# Reading a minibinder interface on sirohydrochlorin cobaltochelatase

Target, sirohydrochlorin cobaltochelatase from Planctomycetota: MTTDPTVGVVLVDHGSRREESNAMLLEVAAMFAQSSPYTIIEPAHMELAEPTLQTAFDRCIARGAEQIVVHPYFLLPGNHSREDIPRLAAEAAARRPDVPYVVTEPLGLHPLLGQVIRDRIAAALAENS

Starting minibinder, 63 residues: SERAILRRAARILRERFGVNAAVFGPDKVGESELPSLRREFASLGRVRARRRGVPFDEADYTQ

The site is mostly helical. Target Ala23, Leu26, Ala29, Ala30, Ala33 and Pro43 offer nonpolar surface, while Glu19, Glu20, Glu27, Arg59 and Arg63 supply charge. The binder meets them with a loop and its second helix.

All structures, and all gains or losses in binding, are computed rather than measured. Each mutant carries one or more swaps in the binder and is compared with the incumbent, the best design so far.

## 1. Asn20→Tyr + Glu40→Asp

With Asn20→Tyr + Glu40→Asp, the binder's hold is predicted to loosen. Loop residue Asn20 hydrogen-bonds to target Gln34, while helical Glu40 lies against target Leu26 and Pro51 and salt-bridges Arg59. The shorter aspartate may not reach as well, but the mutant has no reliable placement and either swap could be responsible.

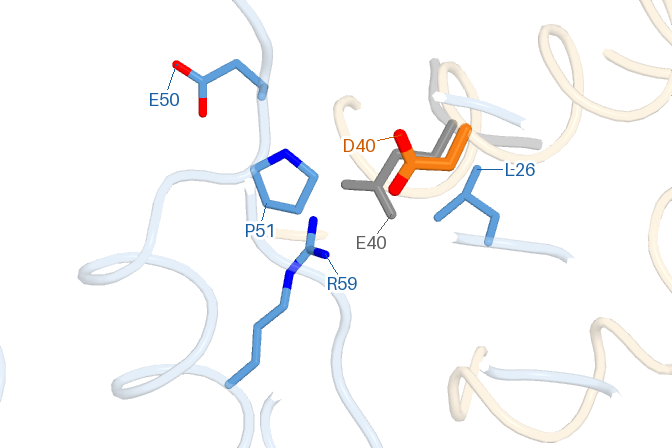
Glu40→Asp, with the old side chain gray, the new one orange, and target Leu26, Glu50, Pro51 and Arg59 blue. The close-ups each come from a single predicted structure, whose polar contacts are dashed; the text counts only contacts that most of the models share.

## 2. Phe24→Leu

Phe24→Leu makes the binder inferior to the incumbent in predicted binding. From the loop, Phe24 covers target Leu26, Ala29, Ala30 and Pro43. The mutant finds no settled position, suggesting that this patch needs the broad ring as well as its hydrophobicity.

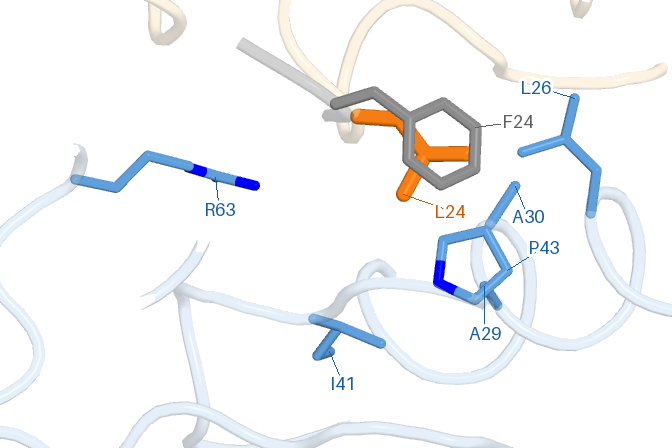
Phe24→Leu among target Leu26, Ala29, Ala30 and Pro43.

## 3. Val29→Leu

For Val29→Leu, computed binding deteriorates relative to the incumbent. Loop residue Val29 only grazes target Arg63. Leucine offers more reach, but the mutant cannot be placed reliably, so the contacts leave the loss unexplained.

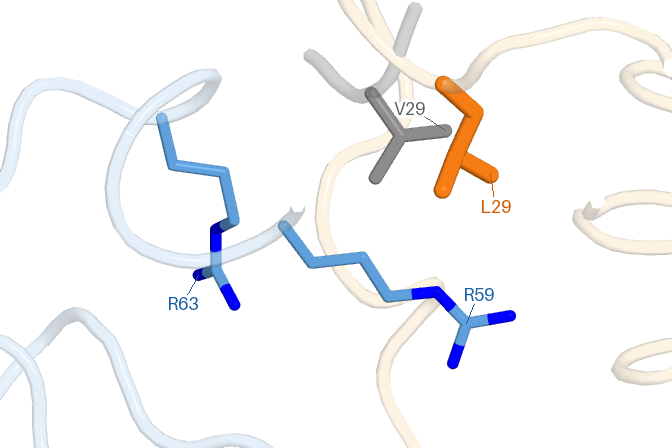
Val29→Leu beside target Arg59 and Arg63.

## 4. Asn20→Ser

For the Asn20→Ser mutant, predicted affinity declines. Serine is polar too, but may be too short to keep asparagine's hydrogen bond to target Gln34. No dependable bound structure is available to check this.

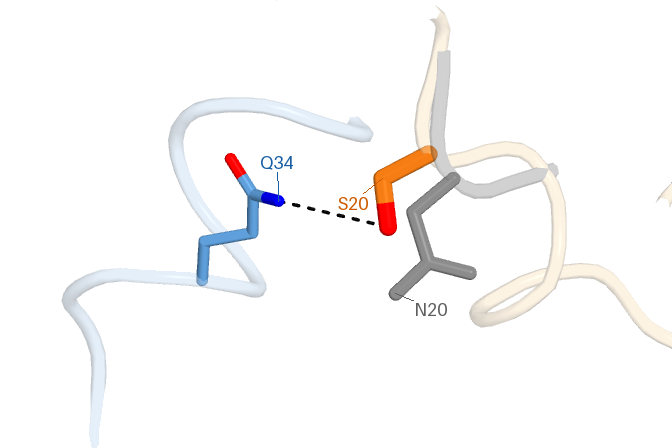
Asn20→Ser near target Gln34.

## 5. Glu33→Arg

The Glu33→Arg mutant is expected to bind less strongly than the incumbent. On the second helix, Glu33 rests against target Arg59 and forms a salt bridge with it. The mutant's placement is uncertain, but reversing the charge plausibly turns attraction into repulsion.

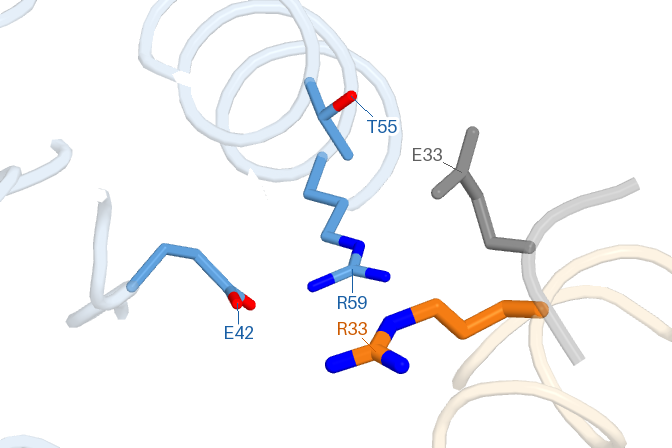
Glu33→Arg with target Glu42, Thr55 and Arg59.

## 6. Asn20→Ser + Ser36→Asn

Asn20→Ser + Ser36→Asn is computed to be unfavorable. Binder Asn20 and Ser36 hydrogen-bond to target Gln34 and Arg59 respectively, and no clear binding mode emerges once both change. Asn20→Ser already loses alone, so the effect of Asn36 is unknown.

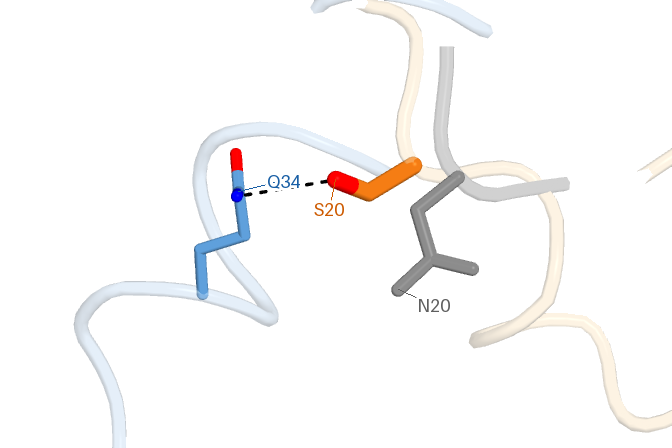
The Asn20→Ser half of the pair, with target Gln34.

## 7. Arg48→Leu

Provided Arg48→Leu is present, the modelled hold tightens greatly, and this mutant becomes the incumbent. Helical Arg48 leans on target Glu27 and salt-bridges it, whereas leucine only brushes it. Binder Glu40 also loses its packing against target Leu26.

These lost contacts do not explain the gain. Perhaps the bridge is dispensable because binder Arg51 also pairs with target Glu27, and leucine relieves crowding of positive charge along the helix.

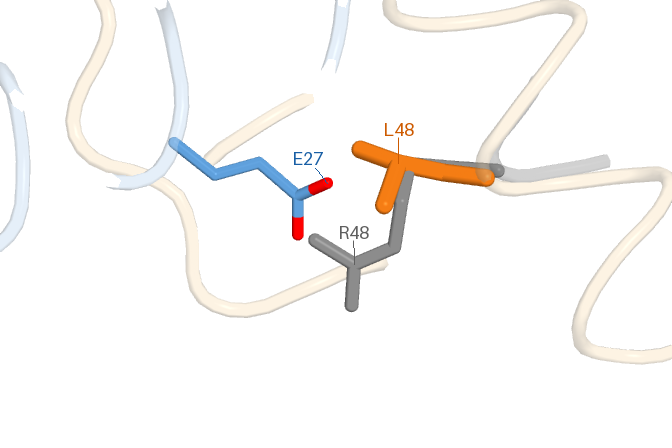
Arg48→Leu opposite target Glu27.

## 8. Val23→Asp

Val23→Asp leaves the binder far inferior to the incumbent in computed binding. Loop residue Val23 sits on target Ala30 and Ala33, and its backbone hydrogen-bonds to target Arg63. Aspartate keeps the backbone bond but loses the packing, probably because alanine methyl groups cannot compensate a carboxylate for leaving water.

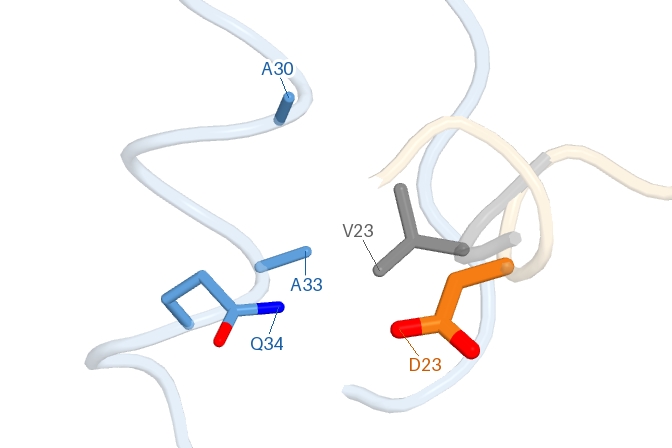
Val23→Asp by target Ala30, Ala33 and Gln34.

## 9. Glu40→Arg + Leu44→Lys

With Glu40→Arg + Leu44→Lys, predicted binding deteriorates sharply. Binder Glu40 pairs with target Arg59, and Leu44, one turn along, nestles against target Ala23, Leu26 and Glu27. The mutant has no trustworthy docking. Charge repulsion at position 40 and a buried charge at 44 are both plausible causes.

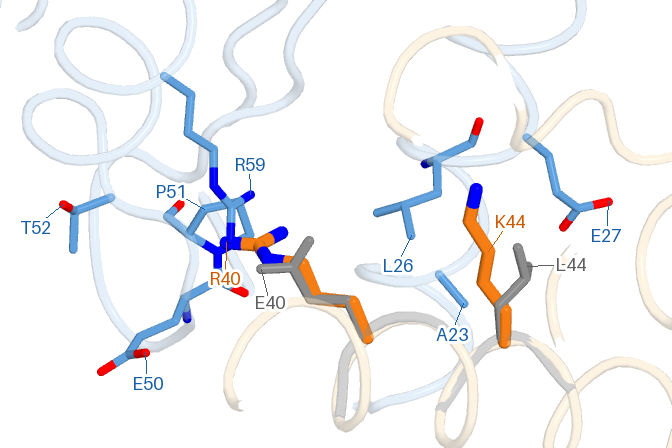
Glu40→Arg + Leu44→Lys laid onto the earlier design's pose, with target Ala23, Leu26, Glu27, Pro51 and Arg59.

## 10. Leu44→Tyr + Leu48→Met

For Leu44→Tyr + Leu48→Met, modelled affinity declines steeply, and the bound arrangement is unresolved. Binder Leu44 fits against target Ala23, Leu26 and Glu27, while Leu48 hardly meets Glu27. Crowding by tyrosine is therefore the likelier problem, although neither swap is isolated.

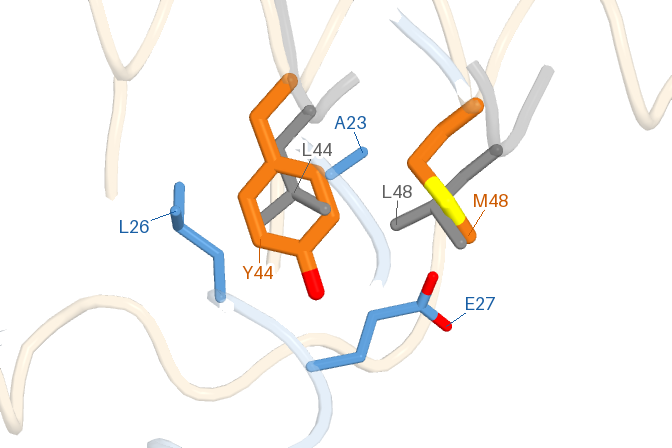
Leu44→Tyr + Leu48→Met facing target Ala23, Leu26 and Glu27.

## 11. Asn20→Arg

The Asn20→Arg mutant is predicted to bind much less strongly than the incumbent. Binder Asn20 now only skims target Ala30, and the mutant lacks a credible placement, so contacts explain little. Since every replacement tried here accompanies a loss, asparagine may help shape the loop.

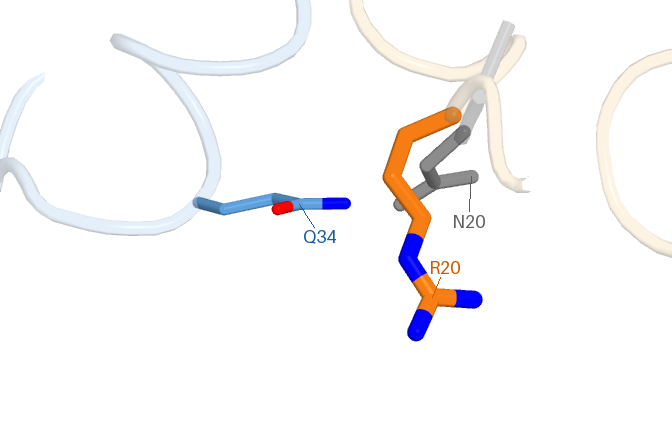
Asn20→Arg near target Gln34.

## 12. Leu44→His

Leu44→His is computed to be highly unfavorable. Leucine's fit against target Ala23, Leu26 and Glu27 gives way to an ill-defined complex. This swap isolates position 44 and suggests that a polar ring suits the largely nonpolar surface poorly.

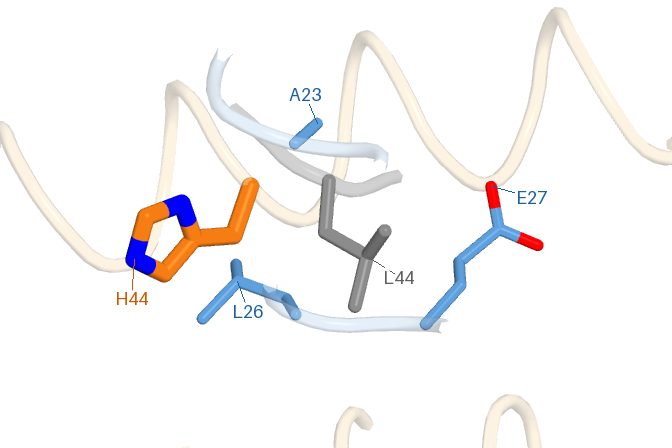
Leu44→His against target Ala23, Leu26 and Glu27.

## 13. Arg51→Asn

With Arg51→Asn, the binder's hold is expected to loosen. Helical Arg51 salt-bridges target Glu27, whereas the short, neutral asparagine makes no lasting contact. With binder Arg48 already gone, this remaining bridge appears worth keeping.

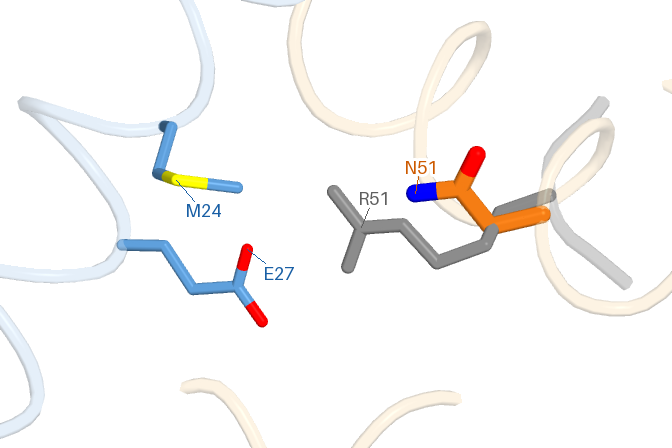
Arg51→Asn with target Met24 and Glu27.

## 14. Val29→Leu

Val29→Leu makes the binder superior to the incumbent in predicted binding, and is carried forward with Leu48. Valine has no persistent target contact here, but leucine reaches target Arg59 and Arg63, presumably using their hydrocarbon stems as packing surface.

The same swap loses in mutant 3, where the binder still has Arg48. A swap's value can depend on the rest of the sequence.

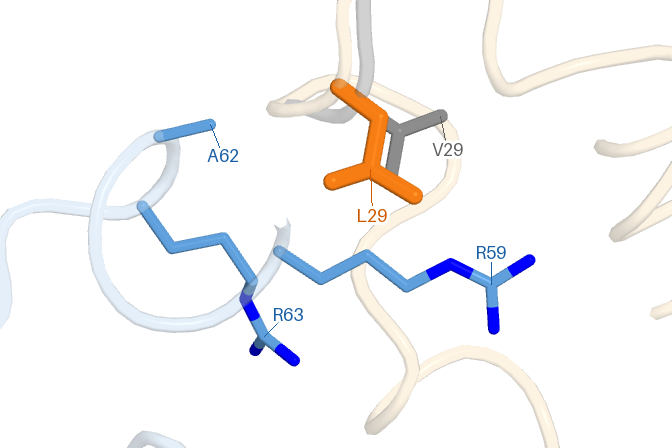
Val29→Leu beside target Arg59, Ala62 and Arg63.

## 15. Glu40→Thr + Leu44→Tyr

For Glu40→Thr + Leu44→Tyr, computed binding deteriorates severely, and no convincing complex forms. Threonine cannot reproduce glutamate's salt bridge to target Arg59, and tyrosine may be too bulky for leucine's place on target Ala23, Leu26 and Glu27. Their shares of the loss cannot be separated.

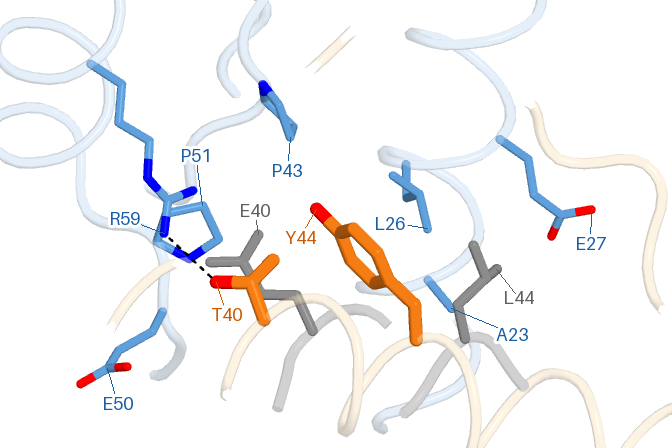
Glu40→Thr + Leu44→Tyr with target Ala23, Leu26, Glu27, Pro51 and Arg59.

## 16. Leu29→Ile + Glu40→Val

For Leu29→Ile + Glu40→Val, predicted affinity falls a long way. Isoleucine keeps leucine's contact with target Arg63 but misses Arg59. Valine meets target Leu26 and Glu50, giving up glutamate's contact with Pro51 and bridge to Arg59. Both swaps withdraw from the same arginine, which may explain the loss.

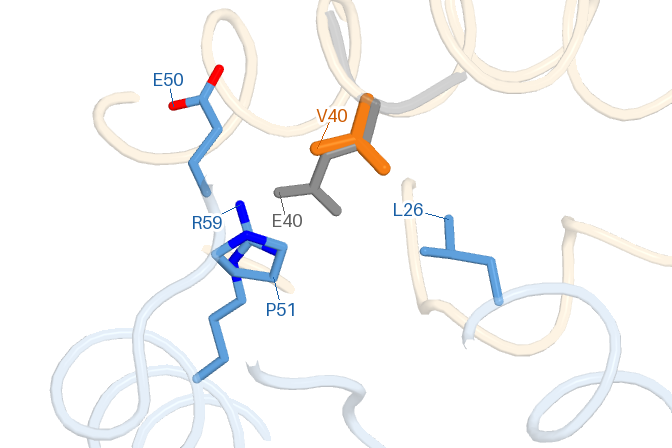
Glu40→Val among target Leu26, Glu50, Pro51 and Arg59.

## 17. Gly30→Pro + Ser36→Ala

The Gly30→Pro + Ser36→Ala mutant is expected to bind more strongly than the incumbent, and replaces it. Proline rests on target Ala62, where glycine has no regular partner. Alanine trades serine's hydrogen bond to target Arg59 for a faint touch, while binder Glu33 regains packing on that arginine. Proline may stiffen the loop and alanine may stabilize the helix, but neither earns the credit alone.

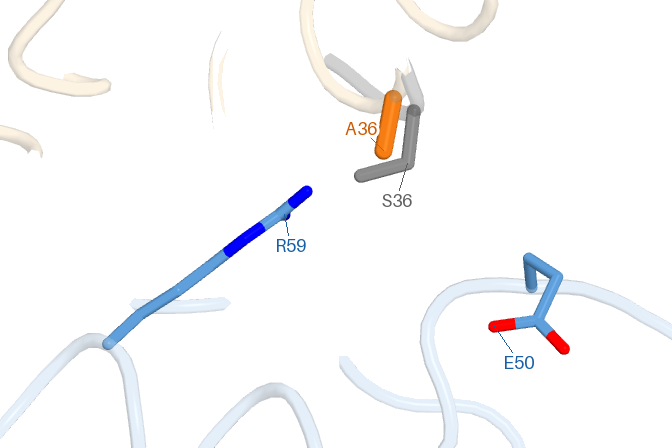
Ser36→Ala near target Glu50 and Arg59.

## 18. Val19→Tyr

Val19→Tyr is modelled as strongly unfavorable. Loop residue Val19 lightly contacts target Glu27 and Ala30. Tyrosine presses against both and against Leu26, whose backbone it hydrogen-bonds. However, binder Leu44 loses its packing on target Ala23, so the ring may win its contacts by disturbing a more valuable fit.

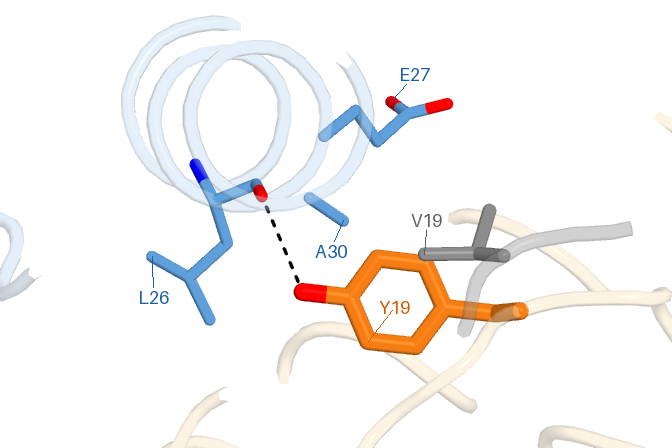
Val19→Tyr over target Leu26, Glu27 and Ala30.

## 19. Pro30→Leu + Glu33→Gln

With Pro30→Leu + Glu33→Gln, the predicted hold stays about the same, and the incumbent remains. Leucine makes less contact with target Ala62 than proline does. Glutamine exchanges glutamate's packing and salt bridge with target Arg59 for a hydrogen bond to the backbone of target Asp58, which may offset the losses.

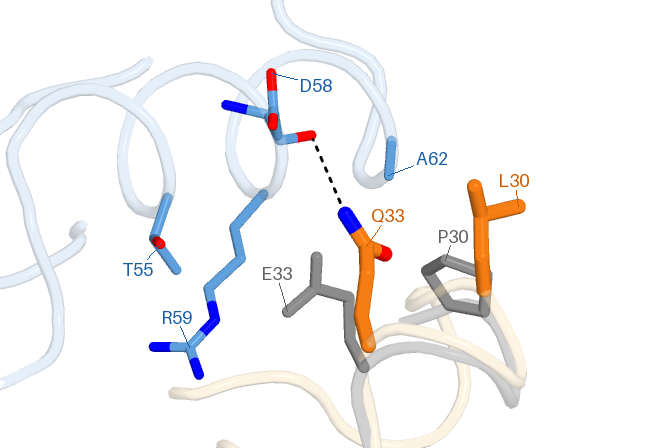
Pro30→Leu + Glu33→Gln with target Thr55, Asp58, Arg59 and Ala62.

## What the target wants

The best design of the series carries Val29→Leu + Gly30→Pro + Ser36→Ala + Arg48→Leu. Its interface is confidently modelled, and its predicted binding is far better than the starting design's.

Final sequence: SERAILRRAARILRERFGVNAAVFGPDKLPESELPALRREFASLGRVLARRRGVPFDEADYTQ

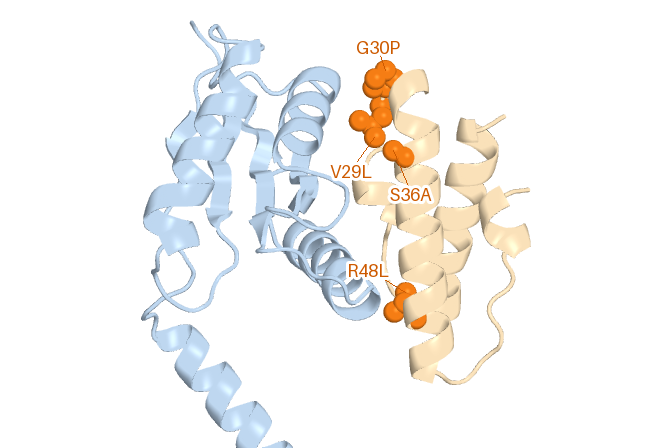
The whole final complex, with the target pale blue, the binder pale orange, and side chains that differ from the start as orange spheres.

In the binder's loop, the predictions favor nonpolar side chains: Val23 on target Ala30 and Ala33, aromatic Phe24 on the patch around target Leu26 and Pro43, and, once Leu48 is present, Leu29 on target Arg59 and Arg63. They also favor keeping Asn20 and pairing Pro30 with helical Ala36.

On the second helix, they favor aliphatic Leu44, leucine over arginine at 48, and positive Arg51 opposite target Glu27. Acidic Glu33 and Glu40 suit target Arg59, although Gln33 is tolerated alongside Leu30 and position 40 is never changed alone. Binder Ser43, Arg46 and Val47 engage target Glu19 but remain untested.

The predictions disfavor charge on the target's alanine patch, positive charge facing its Arg59, a smaller side chain at binder position 24, and polar rings at binder positions 19 and 44. Extra contacts seem to help only when the existing nonpolar fit survives.